A histidine, set on a strand between a glutamate and a leucine, is the most distinctive residue of this site on the BolA-like protein from Paramecium. A nanobody covers that strand and the neighbouring helices and loops. Every structure and binding outcome here is a computer prediction, and none has been measured.

Target: MNQIKYSFCKVRNLLLQKLTQDFTPEHLSIINESNLHSVPKGSETHFKITIVSNEFENKSHILRHRSIYQSIDNLKNDYKIHAIQITAKTSNEWQKSTEVNPTPSCRGGSKVKSS

Starting nanobody: EVQLVESGGGVVQPGGSLRLSCAASGSTSTPNTMAWYRQAPGKQRELVALIFLDGTTDSADSVKGRFTISRVNAKDTVYLQMNSLRPEDTALYYCYMAFRRSGINLQYWGQGTLVTVSS

The predicted pose of the binder on its target:
Amino acid sequence: MNQIKYSFCKVRNLLLQKLTQDFTPEHLSIINESNLHSVPKGSETHFKITIVSNEFENKSHILRHRSIYQSIDNLKNDYKIHAIQITAKTSNEWQKSTEVNPTPSCRGGSKVKSS
Amino acid sequence: EVQLVESGGGVVQPGGSLRLSCAASGSTSTPNTMAWYRQAPGKQRELVALIFLDGTTDSADSVKGRFTISRVNAKDTVYLQMNSLRPEDTALYYCYMAFRRSGINLQYWGQGTLVTVSS
Repeated sequence: MNQIKYSFCKVRNLLLQKLTQDFTPEHLSIINESNLHSVPKGSETHFKITIVSNEFENKSHILRHRSIYQSIDNLKNDYKIHAIQITAKTSNEWQKSTEVNPTPSCRGGSKVKSS
Repeated sequence: EVQLVESGGGVVQPGGSLRLSCAASGSTSTPNTMAWYRQAPGKQRELVALIFLDGTTDSADSVKGRFTISRVNAKDTVYLQMNSLRPEDTALYYCYMAFRRSGINLQYWGQGTLVTVSS
């Protein structure tokens, strides 16, 4: 507890700020999961994001994920974020189910896909 | 028309405490999100803490354990309890509220309340 008094979570805070302003979410959770992977202590390379916003109404899950990546693309590149697990729901979907996508097992890097 | 009115800013010595408050007037619905941002001279505005409609909170890591955000929905009011204040907390603090109305998110900002932490 006392050993974490410095700004090890700068990237998480920037993500929180950016997604809050771009999507005006009803719910937003950003968890740094880097400690579950073989990376240096204090790393900010793996995140689990749950975001609930009416900006996702009438958008497929692919389009929701694309809009989120477009919002944070500069942060992802500038800070070398390795993996992001996203659960993106509308307010109505969140009211019906608060399940989030599970974190996949970490074994090597994700494949990069062009879309 | 929604207007946000902040209060509670002031001058305090390091280690001191302040409680900021912000109330919405003219609102007909409960805000989805309430938050506090701050802007120090020469710096960009940054998120300090936020609280969602379901009561969950999050905050900048630099203020965790020192600042606590809370809300009173019946009054459309958000509070920031600021403890163990440091000189780097000196900033203009802005209230932010987002409302969902007819499928549209409406965002409002207060005028700011100044917090100065100096010996």

Residues are numbered sequentially along each chain, without an antibody numbering scheme. All changes are in the nanobody. Each mutant is made from, and compared with, the parent: the best design so far.

In CDR3, Tyr96 grazes the target's Thr20 and Thr24, while Arg100 hydrogen-bonds to its Ser91. What happens with Tyr96Phe and Arg100Trp together?

Result: Predicted affinity decreases. The mutant has no reliable pose, so its contacts cannot be read. Lost polar groups or the bulk of tryptophan could be responsible.

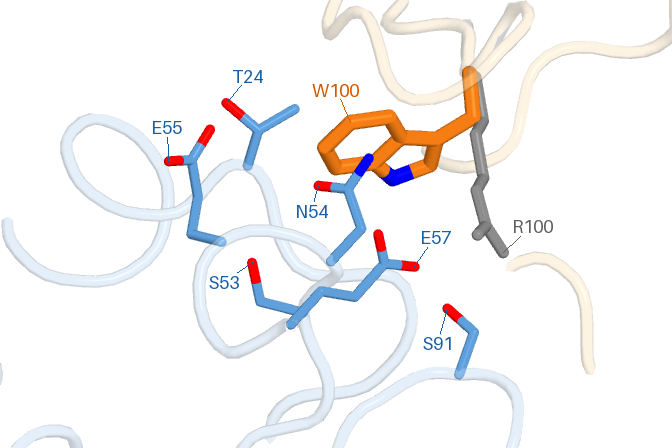
Arg100Trp overlaid on the parent's pose near target Asn54, Glu55 and Ser91, with the old side chain gray, the new one orange and target residues blue. In every panel, a dashed line is a polar contact in that particular model; the text follows the consensus of the predictions, so the two can differ.

Asp54 in CDR2 hydrogen-bonds to the target's His27, and Ile104 in CDR3 brushes the target's Asn54. How does Asp54Thr with Ile104Asn fare?

Result: The pair is predicted to be harmless, but the parent stays. Thr54 only skims target Glu26 and His27, and Asn104 finds no lasting partner. The aspartate's hydrogen bond appears dispensable.

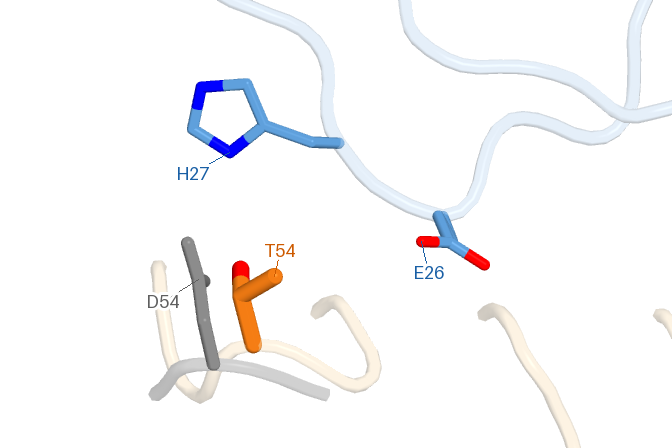
Asp54Thr beside target Glu26 and His27.

Thr56 in CDR2 lies just within reach of target His27. What follows from Thr56Ser, combined with Ile104Leu at the fringe of target Asn54?

Result: Predicted affinity is essentially unchanged, and neither change is kept. Ser56 hydrogen-bonds to His27, while Leu104 makes no consistent contact. A new hydrogen bond evidently need not improve a design.

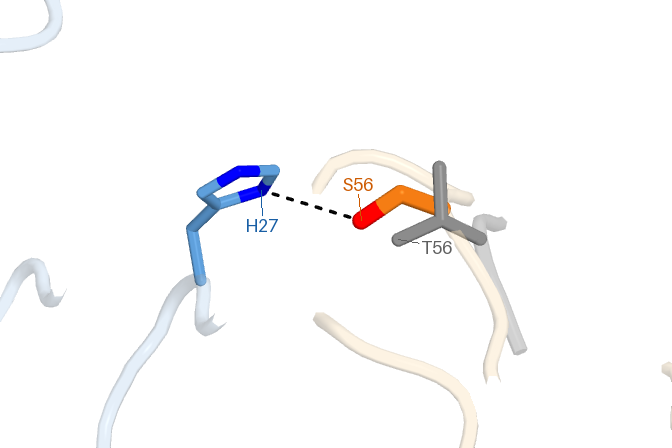
Thr56Ser beside target His27.

In CDR2, Phe52 rests on the target strand from Glu26 to Leu28, and Asp58 forms a salt bridge with target Arg12 while leaning on Leu16. What do Phe52Leu and Asp58Arg do?

Result: This mutant is predicted to bind more weakly, and its placement is uncertain. An arginine facing Arg12 would turn attraction into repulsion, although losing the aromatic ring may also matter.

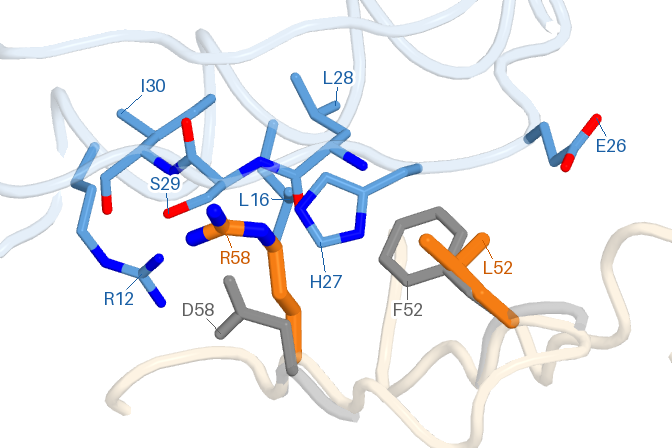
Phe52Leu and Asp58Arg overlaid on the parent's pose near target Arg12, Leu16 and Glu26 to Leu28.

Asp58Asn puts an amide in place of the acid paired with target Arg12, and Gln107Glu adds a charge where CDR3 meets target Thr24. How does the combination compare?

Result: It underperforms in silico, with no dependable pose. Asparagine keeps aspartate's shape but cannot form a salt bridge, a plausible cost that cannot be separated from the effect of Glu107.

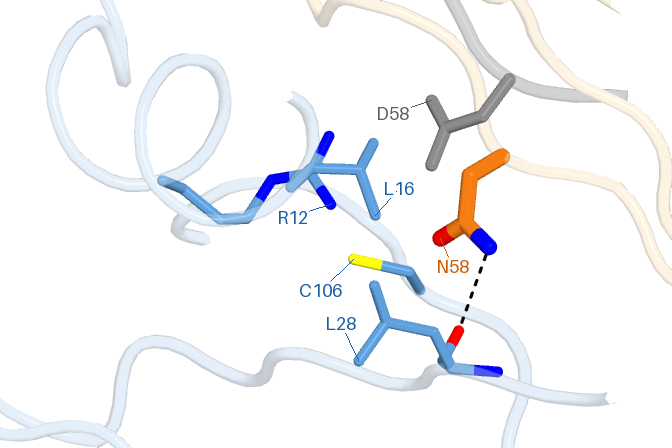
Asp58Asn near target Arg12, Leu16 and Leu28.

What does Asp54Ser alone do at the position that hydrogen-bonds to target His27?

Result: Predicted affinity increases greatly, and this mutant becomes the parent. Ser54 bonds to His27, lies against it, and makes hydrogen bonds to the backbone of target Glu26, one from its own backbone. The nanobody's Leu53 also pairs with the Glu26 backbone, Thr56 bonds to His27, and Arg100 reaches target Asn54.

A small, neutral side chain probably lets CDR2 settle against the strand. Removing the charge seems insufficient, since the mutant carrying the branched threonine gained nothing.

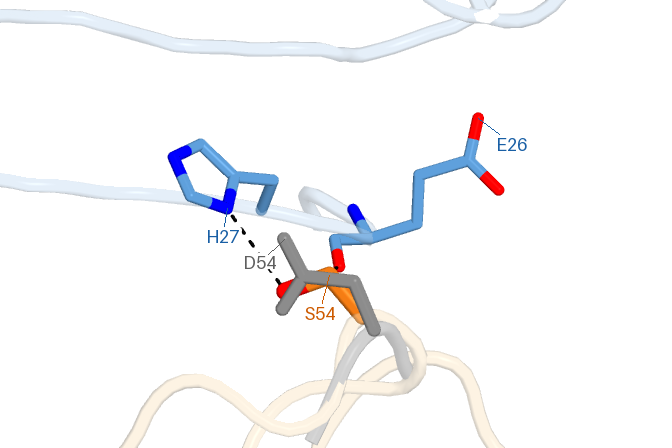
Asp54Ser at target Glu26 and His27, with the old nanobody overlaid on the new pose.

Asp58 still engages target Arg12 and Leu16. What is the effect of serine here, Asp58Ser?

Result: The change is predicted to be very harmful. Ser58 hardly reaches either residue. With no accompanying change, the loss points to the salt bridge and the contact with Leu16.

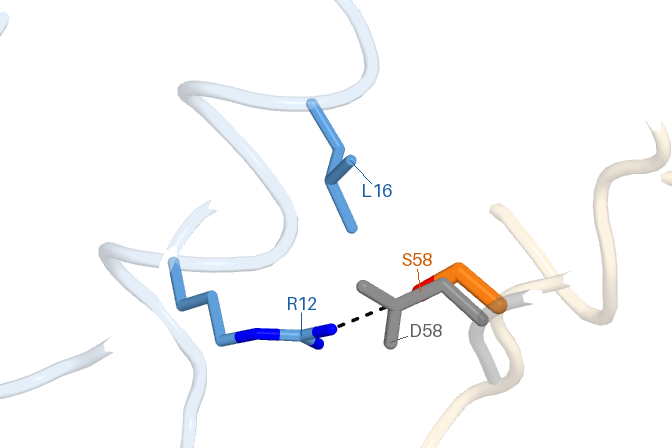
Asp58Ser facing target Arg12 and Leu16.

Thr33 in CDR1 sits against target Thr20 and hydrogen-bonds to the backbone of Pro25, while Gln107 now bonds to the backbone of target Gln21. What about Thr33Val with Gln107His?

Result: The mutant outperforms the parent in silico and replaces it, so Ser54, Val33 and His107 all carry forward. Val33 gives up the hydrogen bond but stays against Thr20. His107 keeps the backbone bond and adds close contact with Gln21. Framework Lys64 also no longer sits near the like-charged target Arg12. Better packing may explain the gain, but neither change can be credited alone.

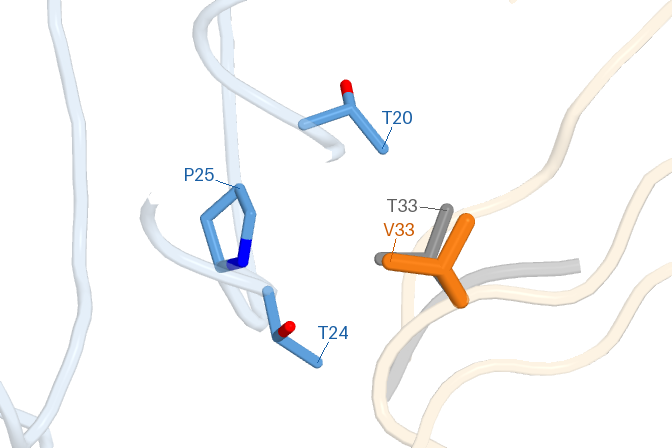
Thr33Val near target Thr20, Thr24 and Pro25.

Leu53 in CDR2 lies against target Glu26, and their backbones are hydrogen-bonded. How does Leu53Asp fare?

Result: Predicted affinity decreases. Asp53 still touches Glu26, but the backbone bond disappears, and the nanobody's Asn32 loses contact with target Pro25 and Glu26. Repulsion between the two acids is the likely cause.

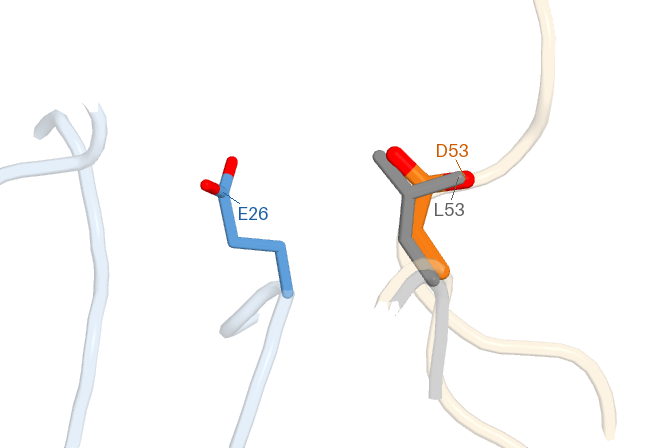
Leu53Asp beside target Glu26.

In CDR3, Phe99 grazes target Thr24, while Asn105 sits against Thr24 and hydrogen-bonds to it and to the backbone of target Asp22. What comes of Phe99Val with Asn105Thr?

Result: Much weaker binding is predicted. Val99 has no stable contact, and Thr105 touches Thr24 but makes neither hydrogen bond. The nanobody's Asn32 and His107 also lose packing. The shorter threonine may be unable to span both partners, though Phe99 could also help shape the loop.

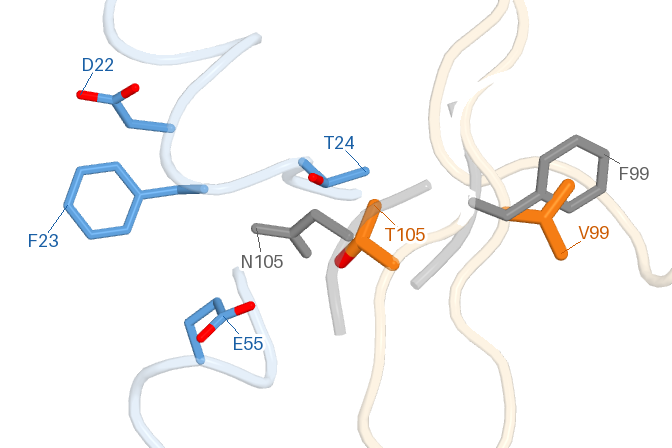
Phe99Val and Asn105Thr near target Asp22, Phe23 and Thr24.

Asp58Thr alters the partner of target Arg12 and Leu16, and Ala98Leu enlarges a CDR3 residue that just reaches target Thr24. What is the outcome?

Result: The mutant underperforms badly in silico and cannot be placed with confidence. Threonine cannot supply the salt bridge, and leucine may add a problem of its own.

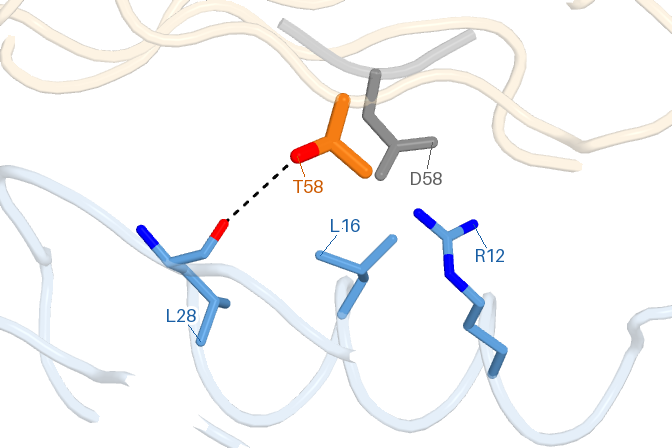
Asp58Thr near target Arg12, Leu16 and Leu28.

Asn32 in CDR1 hydrogen-bonds to the backbone of target Thr24 and lies along Thr24, Pro25 and Glu26. What does Asn32Gly do?

Result: Predicted affinity decreases sharply. Gly32 only brushes Pro25 and Glu26, and the pose shifts. In CDR2, Ser54 loses a bond to the Glu26 backbone and Thr56 its bond to His27. The asparagine seems to position the neighbouring loop as well as its own.

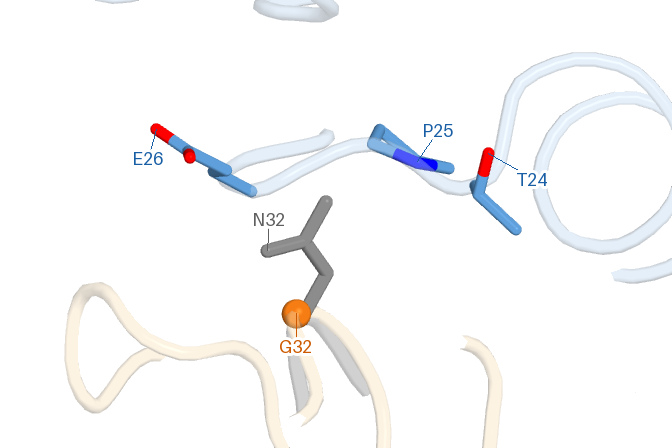
Asn32Gly near target Thr24, Pro25 and Glu26.

How does Asp58Gln, a longer, neutral side chain, compare with the aspartate that meets target Arg12 and Leu16?

Result: It is predicted to bind more weakly. Gln58 hydrogen-bonds to Arg12 and keeps the Leu16 contact, which may be why it costs less than serine did in the earlier parent. A neutral hydrogen bond apparently cannot replace the charge pair.

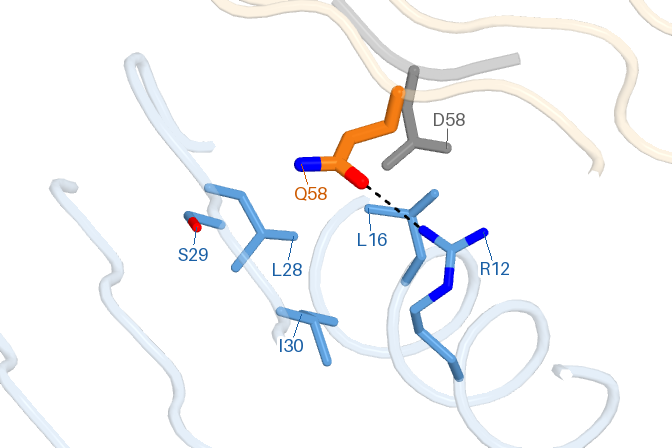
Asp58Gln near target Arg12 and Leu16.

Ala98 has only a glancing contact with target Thr24. What does Ala98Leu do by itself?

Result: It is predicted to be strongly harmful. Leu98 presses on target Thr20 and Thr24, and Arg100 also reaches Thr24, but His107 loses its packing on target Gln21. The added bulk may disturb the fit of CDR3, although the contacts alone do not explain so large a loss.

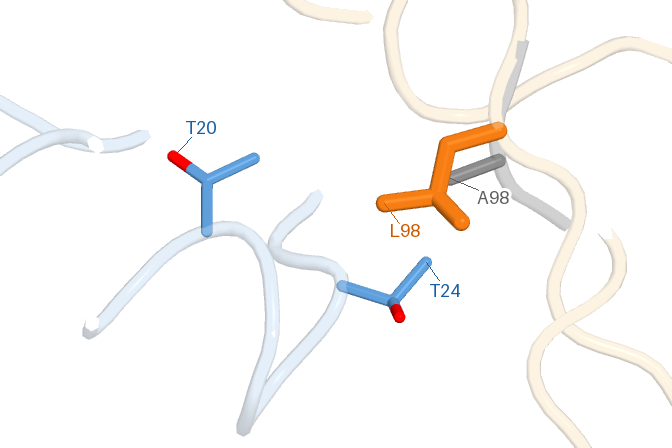
Ala98Leu against target Thr20 and Thr24.

Phe52 now covers target Leu16 and Pro25 through Leu28, while Arg100 touches target Asn54 and forms a salt bridge with Glu55. What happens with Phe52Val and Arg100Tyr?

Result: The mutant falls far behind the parent in silico. Val52 reaches only Glu26 and His27, leaving both leucines and the proline. Tyr100 still touches Asn54 and Glu55, without the salt bridge. Either lost nonpolar contact or lost charge pairing could account for the drop.

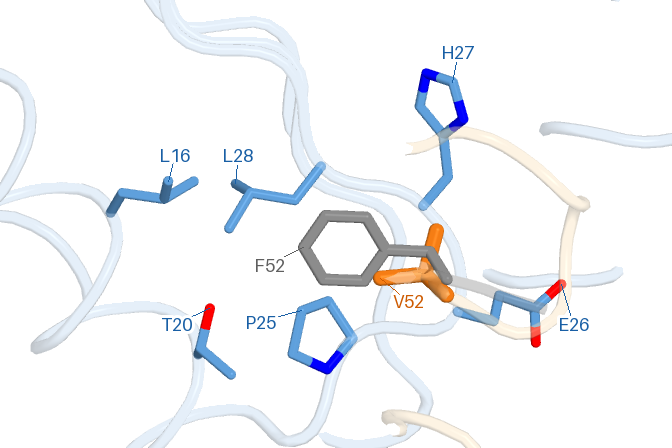
Phe52Val near target Leu16 and Pro25 to Leu28.

Leu53 rests on target Glu26 and pairs with its backbone, and Thr56 touches and hydrogen-bonds to target His27. How do Leu53Asn and Thr56Asn fare together?

Result: They are predicted to be harmless, though no improvement, and the parent stays. Asn53 preserves both interactions with Glu26. Asn56 remains against His27 but bonds to the backbone of target Leu28 instead. Tolerance of asparagine at 53 suggests that aspartate's problem was its charge.

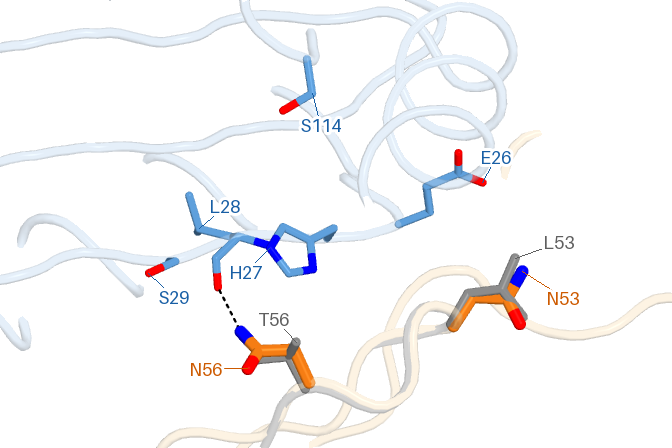
Leu53Asn and Thr56Asn along target Glu26, His27 and Leu28.

Asn105 hydrogen-bonds to target Thr24 and the backbone of Asp22. What is the effect of Asn105Ile alone?

Result: The mutant is predicted to bind far more weakly. Ile105 nestles against target Phe23, Thr24 and Glu55 but cannot make either bond. The nanobody's Leu53 also loses its backbone pairing, and Asn32 some of its packing. As with threonine here, touching the loop seems a poor substitute for hydrogen-bonding to it.

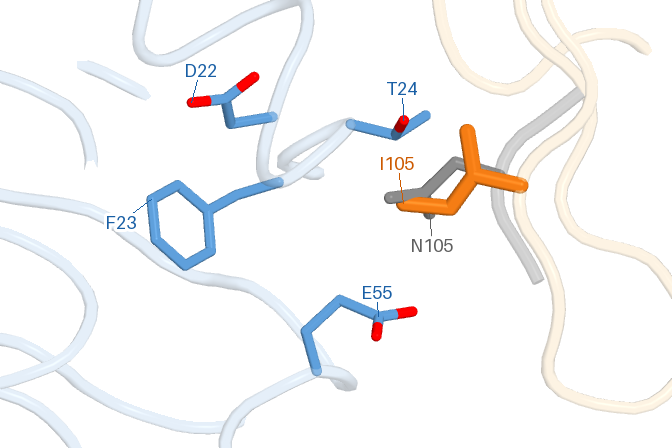
Asn105Ile near target Asp22, Phe23, Thr24 and Glu55.

The best design overall carries Thr33Val, Asp54Ser and Gln107His. It far outperforms the starting nanobody in silico, and its interface is predicted with confidence.

Final nanobody: EVQLVESGGGVVQPGGSLRLSCAASGSTSTPNVMAWYRQAPGKQRELVALIFLSGTTDSADSVKGRFTISRVNAKDTVYLQMNSLRPEDTALYYCYMAFRRSGINLHYWGQGTLVTVSS

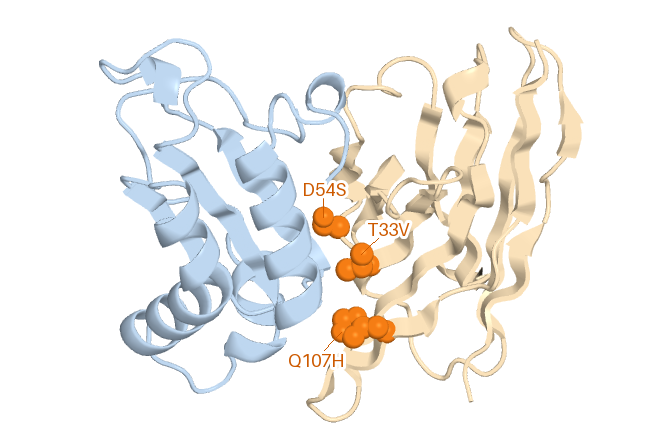
The final complex, with the target pale blue, the nanobody pale orange and the side chains that differ from the start as orange spheres.

What does this target want from a binder? The predictions favor a small, neutral serine at nanobody position 54, where CDR2 pairs with the target strand at Glu26 and His27, and an aspartate at 58 to meet target Arg12. They favor asparagines at 32 and 105, hydrogen-bonded to the target around Asp22 and Thr24, and a small residue at 98. Val33 and His107, against target Thr20 and Gln21, are favored as a pair. An aromatic Phe52 over the target's leucines and a positive Arg100 beside its Glu55 look worth keeping, though neither was changed alone. Positions 56 and 104 appear tolerant, and 53 accepts a neutral amide.

The predictions argue against an acid next to target Glu26, losing the negative charge opposite Arg12, adding bulk at 98, and trading the hydrogen bonds of Asn105 for nonpolar contact.